A nanobody against the FaeA/PapI family transcriptional regulator: working notes on the interface

The target is a FaeA/PapI family transcriptional regulator from Escherichia coli, and the site on it poses a mixed chemical problem. Leu-friendly ground, made by Phe24, Val57, Val59, Trp65, Tyr68 and Phe70, lies among positive charges from Lys17, Lys18, Lys56, Lys58 and Arg60. Glu55 is the only acid in the patch, and Gly21 and Thr23 sit in a loop beside it. A binder has to cover the greasy surface without setting its own positive charges against the target's. No laboratory measurements stand behind what follows: the structures and the binding outcomes are all computed.

Target sequence: MNKNIAENIISFMEGQKKSAGRTFFSSREIAGAISLTVHQVRTGLEMLQAAGVVEKVKVRGENAWRWYLF

Starting nanobody sequence: QVQLVESGGGLVQAGASLRLSCAASGSTSTGRILFMGWYRQAPGKQRELVAAIYGPRGTINYADSVKGRFTISRDRAKNMVYLQMNSLKPEDTAVYYCNFHTKPGFILDISWGQGTQVTVSS

This is the structural model for those sequences.
């Protein structure tokens, strides 16, 4: 398995942060943007969370989990 | 949740300066502050990021269009964020909004101010 999935995720998220000021994302949105499965993206996000780069959060008023980029 | 109130907007001529302030009030159970930022929205355009301070490290980012002219700053003790806007141009005309992200526990709270109008005439 290619080990650069986490790098692709962070590149997308950091790009969105810089260009649009975005700080949190769904796994499905990321998967669509970088052409990976939701499972691949979730696995990469869990690695990034273990590294302290992202954190799984629940946005108040929404009934779904998101991933916050620090 | 905090409530945010912007102030400092107005009508000025090109080349002038304004200082925007954003005051947080409301519940004291806000958790960590992860983001403090200023956005703006001109008529017929999407809301865009102007300047932001990220997380506990305080990394600062500016939109290219305001870099060198605008300065974001904060007072962490008072939960205030400021935007010093120098050398204003008609293109800076917009409603300016402040935005805070706070995290009590695992819940992300997102708060927006009501906006303050900045109008720059030629």
């Amino acid at each position: 398995m290619n080990k650069n999935i986490a790098e692709n995720i962070i590149s997308f998220m950091e790009g969105q942060k810089k260009s649009a000021g975005r700080t949190f994302f769904s796994s499905r949105e990321i998967a669509g943007a970088i052409s990976l499965t939701v499972h691949q993206v979730r696995t990469g996000l869990e690695m990034l969370q273990a590294a302290g780069v992202v954190e799984k959060v629940k946005v108040r008023g929404e009934n779904a989990w998101r991933w916050y980029l620090f | 949740q905090v409530q945010l109130v912007e102030s400092g907007g107005g009508l000025v001529q090109a080349g002038a300066s304004l200082r925007l302030s954003c005051a947080a009030s409301g519940s004291t159970s806000t958790g960590r502050i992860l983001f403090m930022g200023w956005y703006r929205q001109a008529p017929g355009k999407q809301r865009e990021l102007v300047a932001a301070i990220y997380g506990p490290r305080g990394t600062i980012n500016y939109a290219d269009s305001v870099k060198g002219r605008f300065t974001i700053s904060r007072d962490r003790a008072k939960n205030m964020v400021y935007l010093q806007m120098n050398s204003l141009k008609p293109e800076d005309t917009a409603v300016y909004y402040c935005n805070f992200h706070t995290k009590p526990g695992f819940i992300l709270d997102i708060s927006w101010g009501q906006g303050t109008q900045v109008t720059v005439s030629s």

Residues are numbered sequentially along each chain, not by an antibody scheme. In the starting model, CDR3 of the binder does much of the work. Its Phe106 and Leu108 pair backbone to backbone with the target strand at Lys58 and Arg60, while Lys103 and Asp109 form salt bridges with Glu55 and Arg60. CDR1 and CDR2 cover the helix end, the Thr23 loop and the aromatic residues Tyr68 and Phe70. This design is the first running best.

The first variant carries p.Leu108Tyr in CDR3. Leu108 packs against target Phe24, Val57, Val59 and Tyr68, and its backbone hydrogen-bonds with the backbones of Lys58 and Arg60. Predicted affinity is far lower, so the running best stays. The model gives no reliable placement for Tyr108, so its contacts cannot be read. A likely reason is size: an aromatic ring with a hydroxyl may be too bulky for a spot that leucine fills.

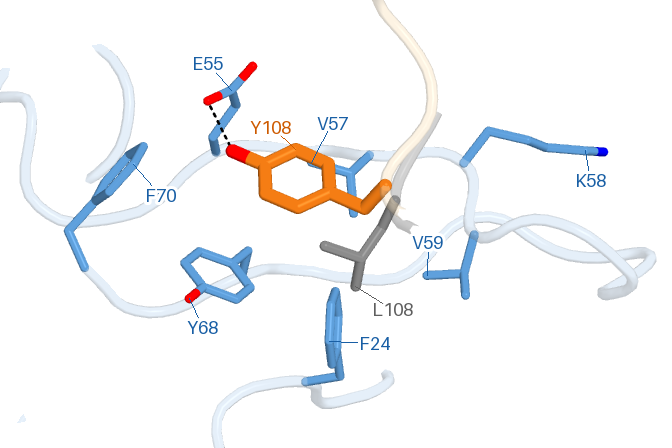
Close-up of p.Leu108Tyr, with the old side chain in gray, the new one in orange and target residues Phe24, Glu55, Val57, Lys58, Val59, Tyr68 and Phe70 in blue. These views use one predicted model apiece and draw its polar contacts as dashes; the text counts only contacts that most of the models share.

Two CDR3 mutations come together in p.Ile107Gln/p.Ile110Leu. In the running best, Ile107 lies against target Arg60 and Ile110 against Phe24. This variant ranks far lower in the prediction and is not carried forward. Neither new side chain has a trustworthy modelled position, and the pair cannot be separated. One possible contributor is the polar amide of Gln107, which replaces a purely hydrophobic side chain.

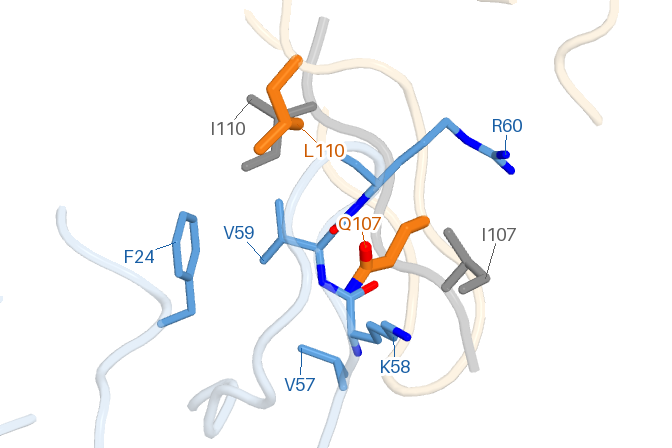
Close-up of p.Ile107Gln/p.Ile110Leu laid onto the earlier design's pose, with target residues Phe24, Val57, Lys58, Val59 and Arg60.

In CDR1, p.Leu34Met/p.Phe35Tyr alters two neighbours. Leu34 packs on target Tyr68 and Phe70, and Phe35 on Thr23. The double variant outperforms the running best in silico and replaces it. Met34 keeps both aromatic contacts, while Tyr35 holds Thr23 and adds Lys17. Binder Lys103 also gains contact with Phe70, though Arg32 loses its salt bridge with Glu55. The tyrosine hydroxyl probably suits the polar surroundings of Lys17 and Thr23, but this variant alone cannot divide the credit between the two mutations.

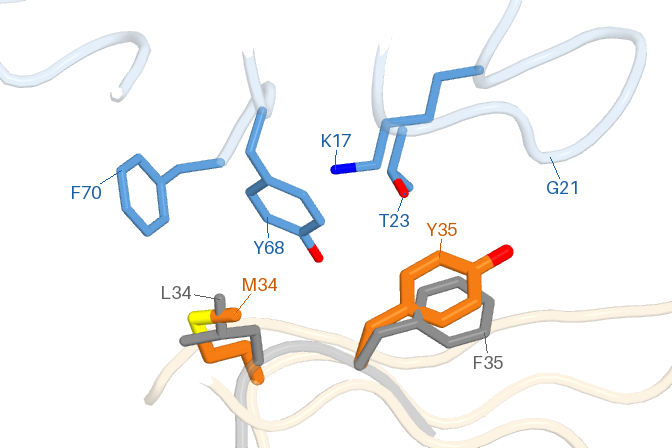
Close-up of p.Leu34Met/p.Phe35Tyr, with target residues Lys17, Gly21, Thr23, Tyr68 and Phe70.

The next variant, p.Phe106Gly, strips a CDR3 side chain. Phe106 packs on target Trp65 and makes a backbone-to-backbone hydrogen bond with Lys58. The variant comes out far behind in the prediction, and the running best is kept. Gly106 retains the backbone bond but has nothing to set against Trp65. The whole pose shifts: Arg32 regains its salt bridge with Glu55, while Met34 leaves Tyr68, Tyr35 leaves Thr23 and Tyr39 loses its side-chain hydrogen bond to the backbone of Gly21. The missing side chain is the likely cause, perhaps helped by glycine's extra flexibility.

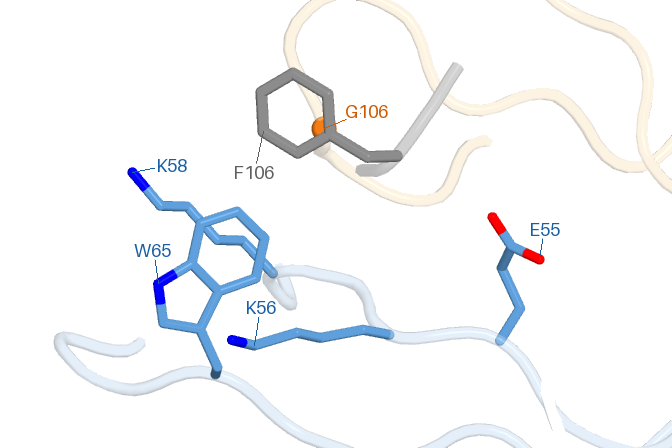
Close-up of p.Phe106Gly, with target residues Glu55, Lys56, Lys58 and Trp65.

At the far end of the CDR3 contact surface, p.Ile110Tyr replaces an isoleucine that rests on target Phe24. Predicted affinity drops by a large margin, and the mutation is dropped too. No dependable pose emerges for Tyr110, so the explanation stays tentative: the larger, partly polar side chain may not fit where isoleucine does.

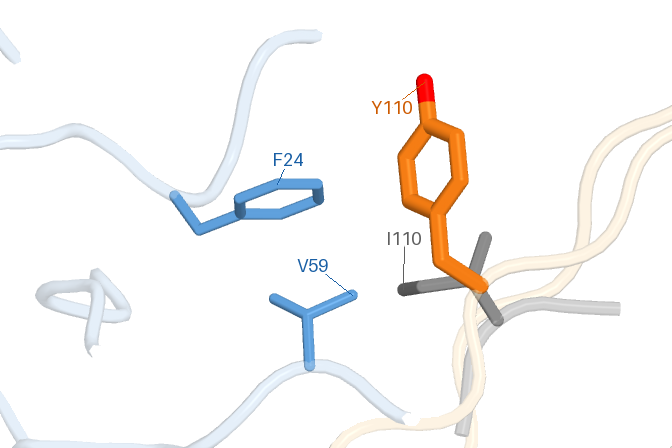
Close-up of p.Ile110Tyr, with target residues Phe24 and Val59.

The variant p.His101Glu introduces a negative charge in CDR3. His101 hydrogen-bonds to target Thr23 and Tyr68 and packs against both. The variant ranks higher than the running best in the prediction and takes its place. Glu101 keeps both hydrogen bonds and the packing on Thr23, but gives up the packing on Tyr68. Nearby, Tyr35 gains contact with Gly21, and Asn61 loses a side-chain hydrogen bond to the backbone of Lys17. An acid plausibly suits a target surface this rich in lysine and arginine.

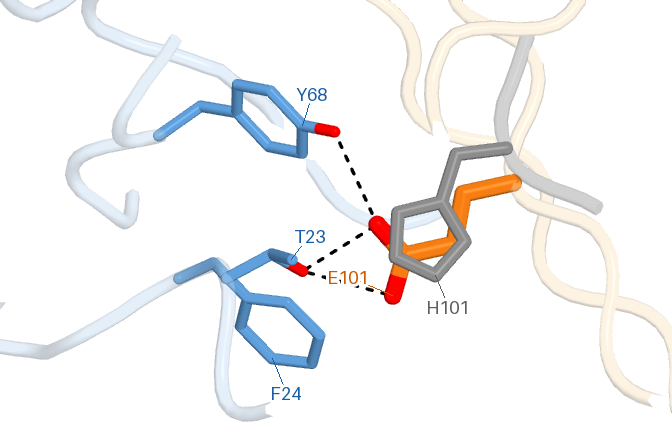
Close-up of p.His101Glu, with target residues Thr23, Phe24 and Tyr68.

With p.Met34Leu, the CDR1 residue returns to its original identity while Tyr35 stays. Met34 packs on target Tyr68 and Phe70. The prediction puts this variant about level with the running best, which is retained. Leu34 touches the same two aromatics, as might be expected of two hydrophobic side chains of similar size.

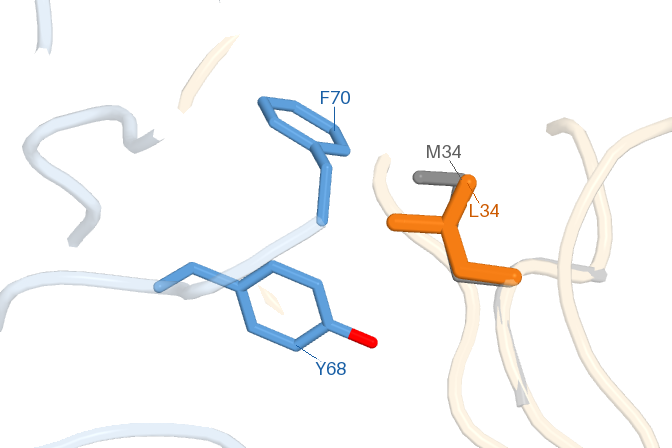
Close-up of p.Met34Leu, with target residues Tyr68 and Phe70.

In CDR2, p.Asn61Gly removes a side chain that packs on target Lys18 and hydrogen-bonds to that residue's backbone. The variant underperforms in silico, and Asn61 stays. Gly61 makes no lasting contact with the target. The simplest inference is that the lost amide took its hydrogen bond with it.

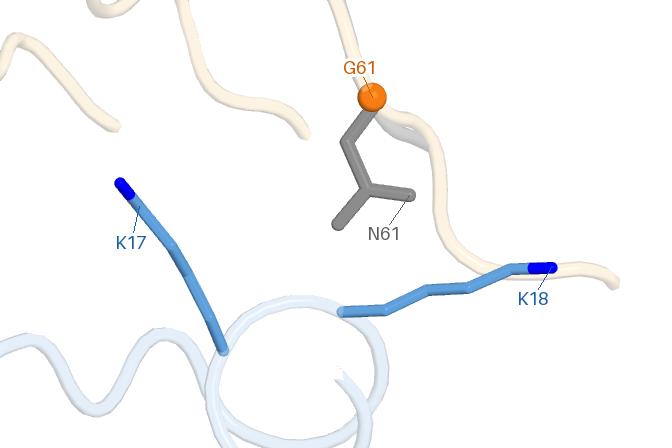
Close-up of p.Asn61Gly, with target residues Lys17 and Lys18.

Another CDR3 pair is p.Ile107Val/p.Leu108Asp. Ile107 packs on target Arg60; Leu108 covers Phe24, Val57, Val59 and Tyr68 and shares backbone hydrogen bonds with Lys58 and Arg60. The pair falls far behind the running best in predicted affinity and goes no further. Neither new residue is placed with confidence. A charged aspartate is a poor match for the hydrophobic surface under Leu108, which may explain much of the loss, although the double variant does not isolate it.

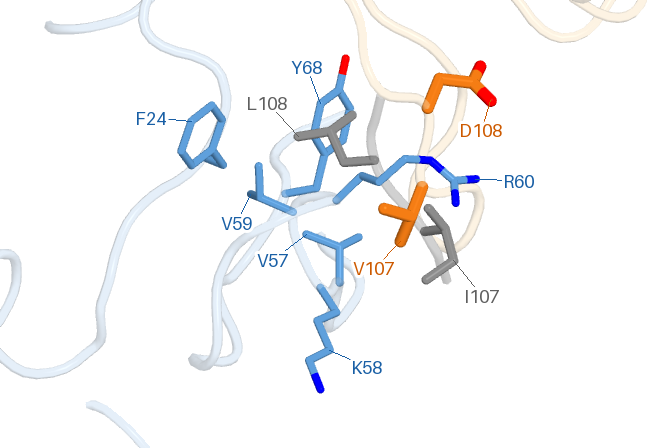
Close-up of p.Ile107Val/p.Leu108Asp laid onto the earlier design's pose, with target residues Phe24, Val57, Lys58, Val59, Arg60 and Tyr68.

Back in CDR1, p.Tyr35Met tests a flexible hydrophobic chain in place of an aromatic one. Tyr35 packs on target Lys17, Gly21 and Thr23, and its side chain hydrogen-bonds to the backbone of Gly21. Predicted affinity is lower, and Tyr35 remains in the running best. Met35 makes only slight contact with Tyr68, and the pose moves. Leu49 leaves Ala20 and Gly21, and Asn61 loses its hydrogen bond to the backbone of Lys18, while Arg32 recovers its salt bridge with Glu55. Methionine has neither the ring nor the hydroxyl, which probably accounts for the weaker hold here.

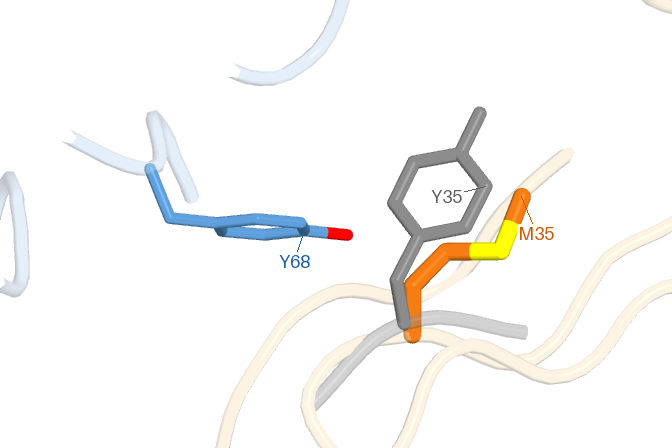
Close-up of p.Tyr35Met, with the old binder laid onto the new pose and target residue Tyr68.

The variant p.Phe106Asn puts a small polar side chain where Phe106 packs on target Trp65 and pairs through its backbone with Lys58. In the prediction it neither gains nor loses appreciably, and Phe106 is kept. Asn106 preserves both the Trp65 contact and the backbone bond. This suggests that an aromatic ring is not essential at this position.

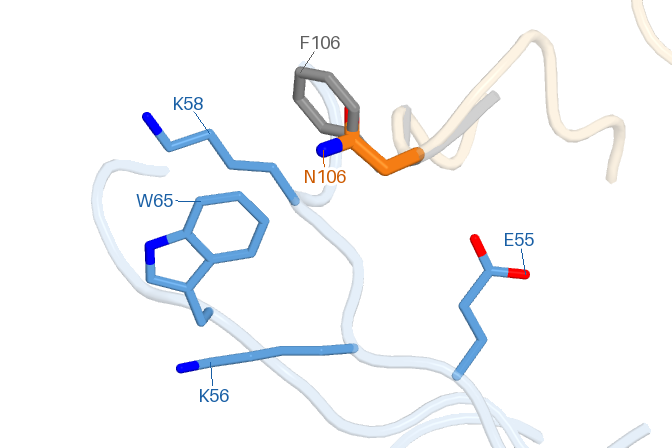
Close-up of p.Phe106Asn, with target residues Glu55, Lys56, Lys58 and Trp65.

In CDR2, p.Tyr54Lys exchanges an aromatic residue that packs on target Lys17 for a positively charged one. The variant ranks far below the running best in silico and is set aside. Lys54 now sits close to Lys17, and the pose shifts. Tyr35 loses Gly21 and Thr23, and Tyr39 gives up its hydrogen bond to the backbone of Gly21, though it packs there instead. New contacts from Gln1 to Arg60 and from Arg47 to the backbone of Ala20 do not make up for this in the prediction. Repulsion between the two lysines is the likely reason.

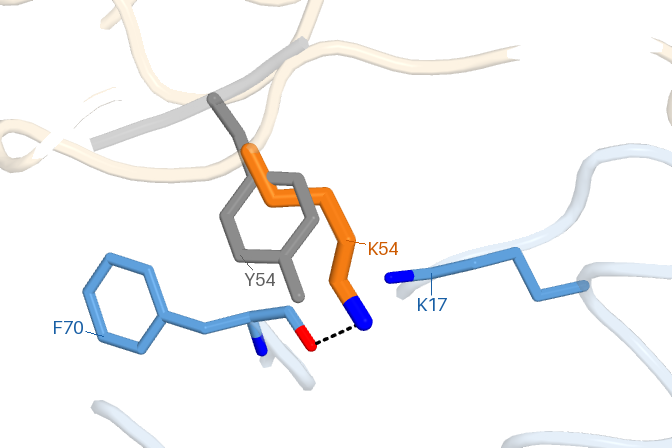
Close-up of p.Tyr54Lys, with the old binder laid onto the new pose and target residues Lys17 and Phe70.

A second replacement at the CDR2 asparagine is p.Asn61Thr. Asn61 packs on target Lys18 and hydrogen-bonds to its backbone. The variant comes out behind in the prediction, so asparagine holds its place. Thr61 makes only a faint contact with Lys18, and the hydrogen bond is gone. Threonine is polar too, but its shorter side chain may not reach as well.

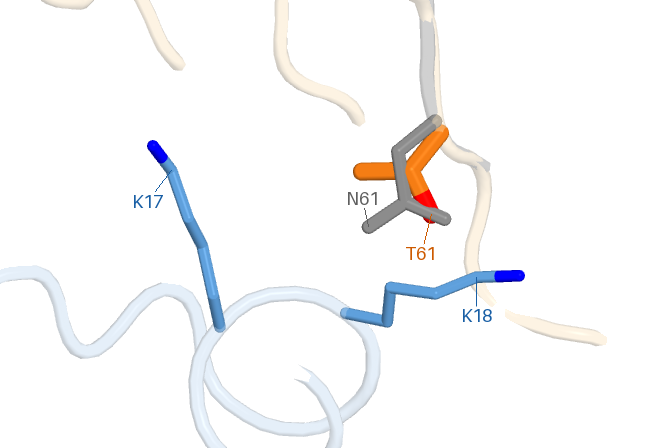
Close-up of p.Asn61Thr, with target residues Lys17 and Lys18.

The mutation p.Leu108Val is a conservative trim in CDR3. Leu108 packs on target Phe24, Val57, Val59 and Tyr68, with backbone hydrogen bonds to Lys58 and Arg60. Predicted affinity is lower, and leucine is retained. Val108 keeps the backbone bonds and the contacts with Val57 and Tyr68, but no longer reaches Phe24 or Val59. The smaller side chain most likely leaves part of the hydrophobic surface uncovered.

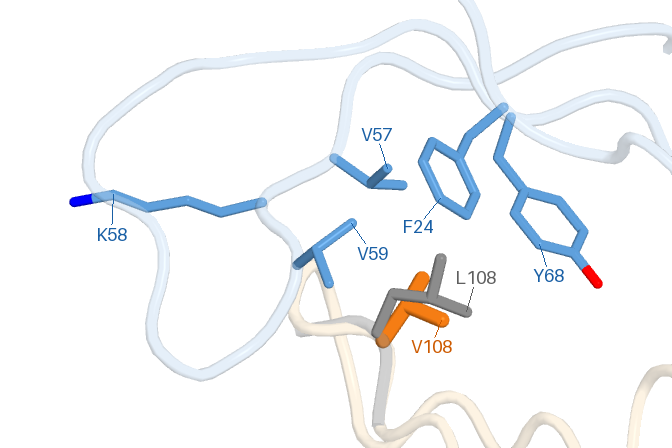
Close-up of p.Leu108Val, with target residues Phe24, Val57, Lys58, Val59 and Tyr68.

Also in CDR3, p.Pro104Tyr changes a residue with no steady contact on the target. The variant outperforms the running best in silico and becomes the new one. Tyr104 only grazes target Arg60, and Lys103 loses its packing on Val57. These contacts do not explain the predicted gain.

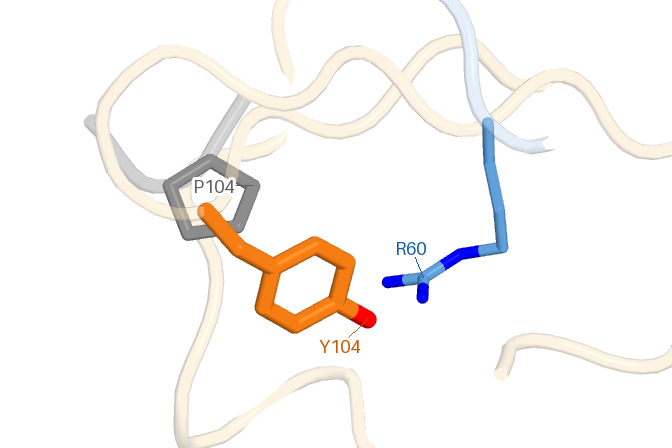
Close-up of p.Pro104Tyr, with target residue Arg60.

The pair p.Met34Leu/p.Gly55Val spans CDR1 and CDR2. Met34 packs on target Tyr68 and Phe70; Gly55 has no steady contact. The prediction separates this variant little, if at all, from the running best, which is unchanged. Leu34 keeps both aromatic contacts and Val55 still meets nothing. Around them, Tyr35 loses Lys17 and Gly21, while Tyr54 gains Thr23, and Pro56 and Arg57 gain Phe70. These losses and gains may roughly offset each other.

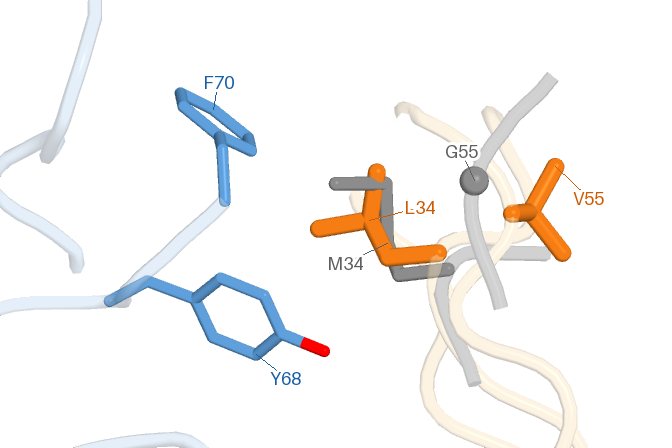
Close-up of p.Met34Leu/p.Gly55Val, with target residues Tyr68 and Phe70.

The variant p.Phe106Gln returns to the CDR3 position that packs on target Lys58 and Trp65 and bonds backbone to backbone with Lys58. Its predicted affinity is about equal to that of the running best, and Phe106 is carried on. Gln106 keeps Trp65 and the backbone bond, loses the packing on Lys58, and adds a side-chain hydrogen bond to the backbone of Lys56. That new polar contact may compensate for the lost ring.

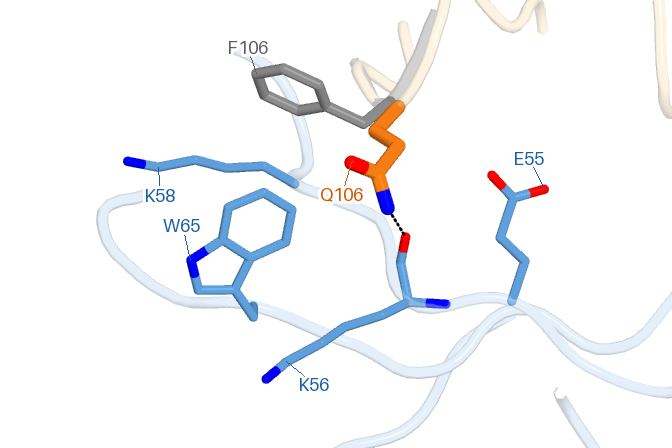
Close-up of p.Phe106Gln, with target residues Glu55, Lys56, Lys58 and Trp65.

The overall best is therefore the starting nanobody with p.Leu34Met/p.Phe35Tyr/p.His101Glu/p.Pro104Tyr, and its predicted affinity is far higher than that of the start.

Final nanobody sequence: QVQLVESGGGLVQAGASLRLSCAASGSTSTGRIMYMGWYRQAPGKQRELVAAIYGPRGTINYADSVKGRFTISRDRAKNMVYLQMNSLKPEDTAVYYCNFETKYGFILDISWGQGTQVTVSS

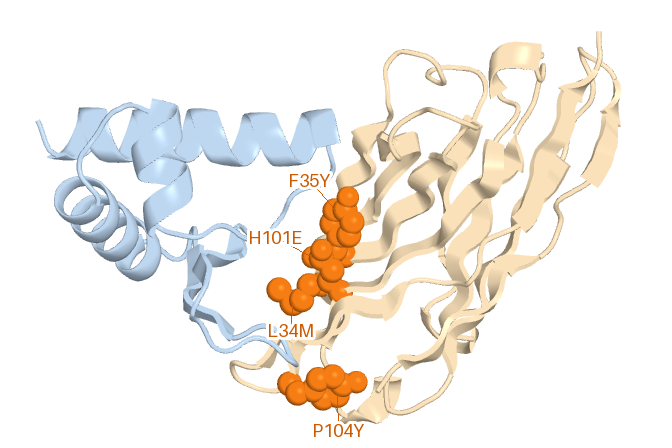
The whole final complex, with the target in pale blue, the binder in pale orange and the side chains that differ from the start shown as orange spheres.

Taken together, the predictions favor a binder that fills the hydrophobic ground closely and keeps added positive charge away from the lysines. Position 108 is the clearest case. Leucine covers Phe24, Val57, Val59 and Tyr68; valine covers less, tyrosine fares far worse, and aspartate does too, though only alongside a change at 107. Position 110 favors isoleucine over tyrosine. The evidence at 107 is weaker, because both of its changes came with another mutation, but nothing tried there improves on isoleucine.

Position 106 needs a side chain to meet Trp65, and phenylalanine, asparagine and glutamine all serve about equally in the prediction, while glycine does not. Position 34 accepts methionine or leucine against Tyr68 and Phe70.

Around the helix end and the Thr23 loop, the favored side chains combine polarity with reach. Tyrosine at 35 is preferred to methionine; its advantage over phenylalanine is likely but was seen only together with the change at 34. Asparagine at 61 is better than glycine or threonine, in keeping with its hydrogen bond to the backbone of Lys18. Tyrosine at 54 suits Lys17, where a lysine is best avoided. Glutamate at 101 is favored over histidine, keeping its hydrogen bonds to Thr23 and Tyr68.

Two points call for caution. Tyrosine at 104 is favored for reasons the contacts do not show, and the Arg32 salt bridge with Glu55 does not track with better predictions: it is absent after the CDR1 gain and returns in two weaker variants. In the final model, Lys103 is the residue that pairs with Glu55.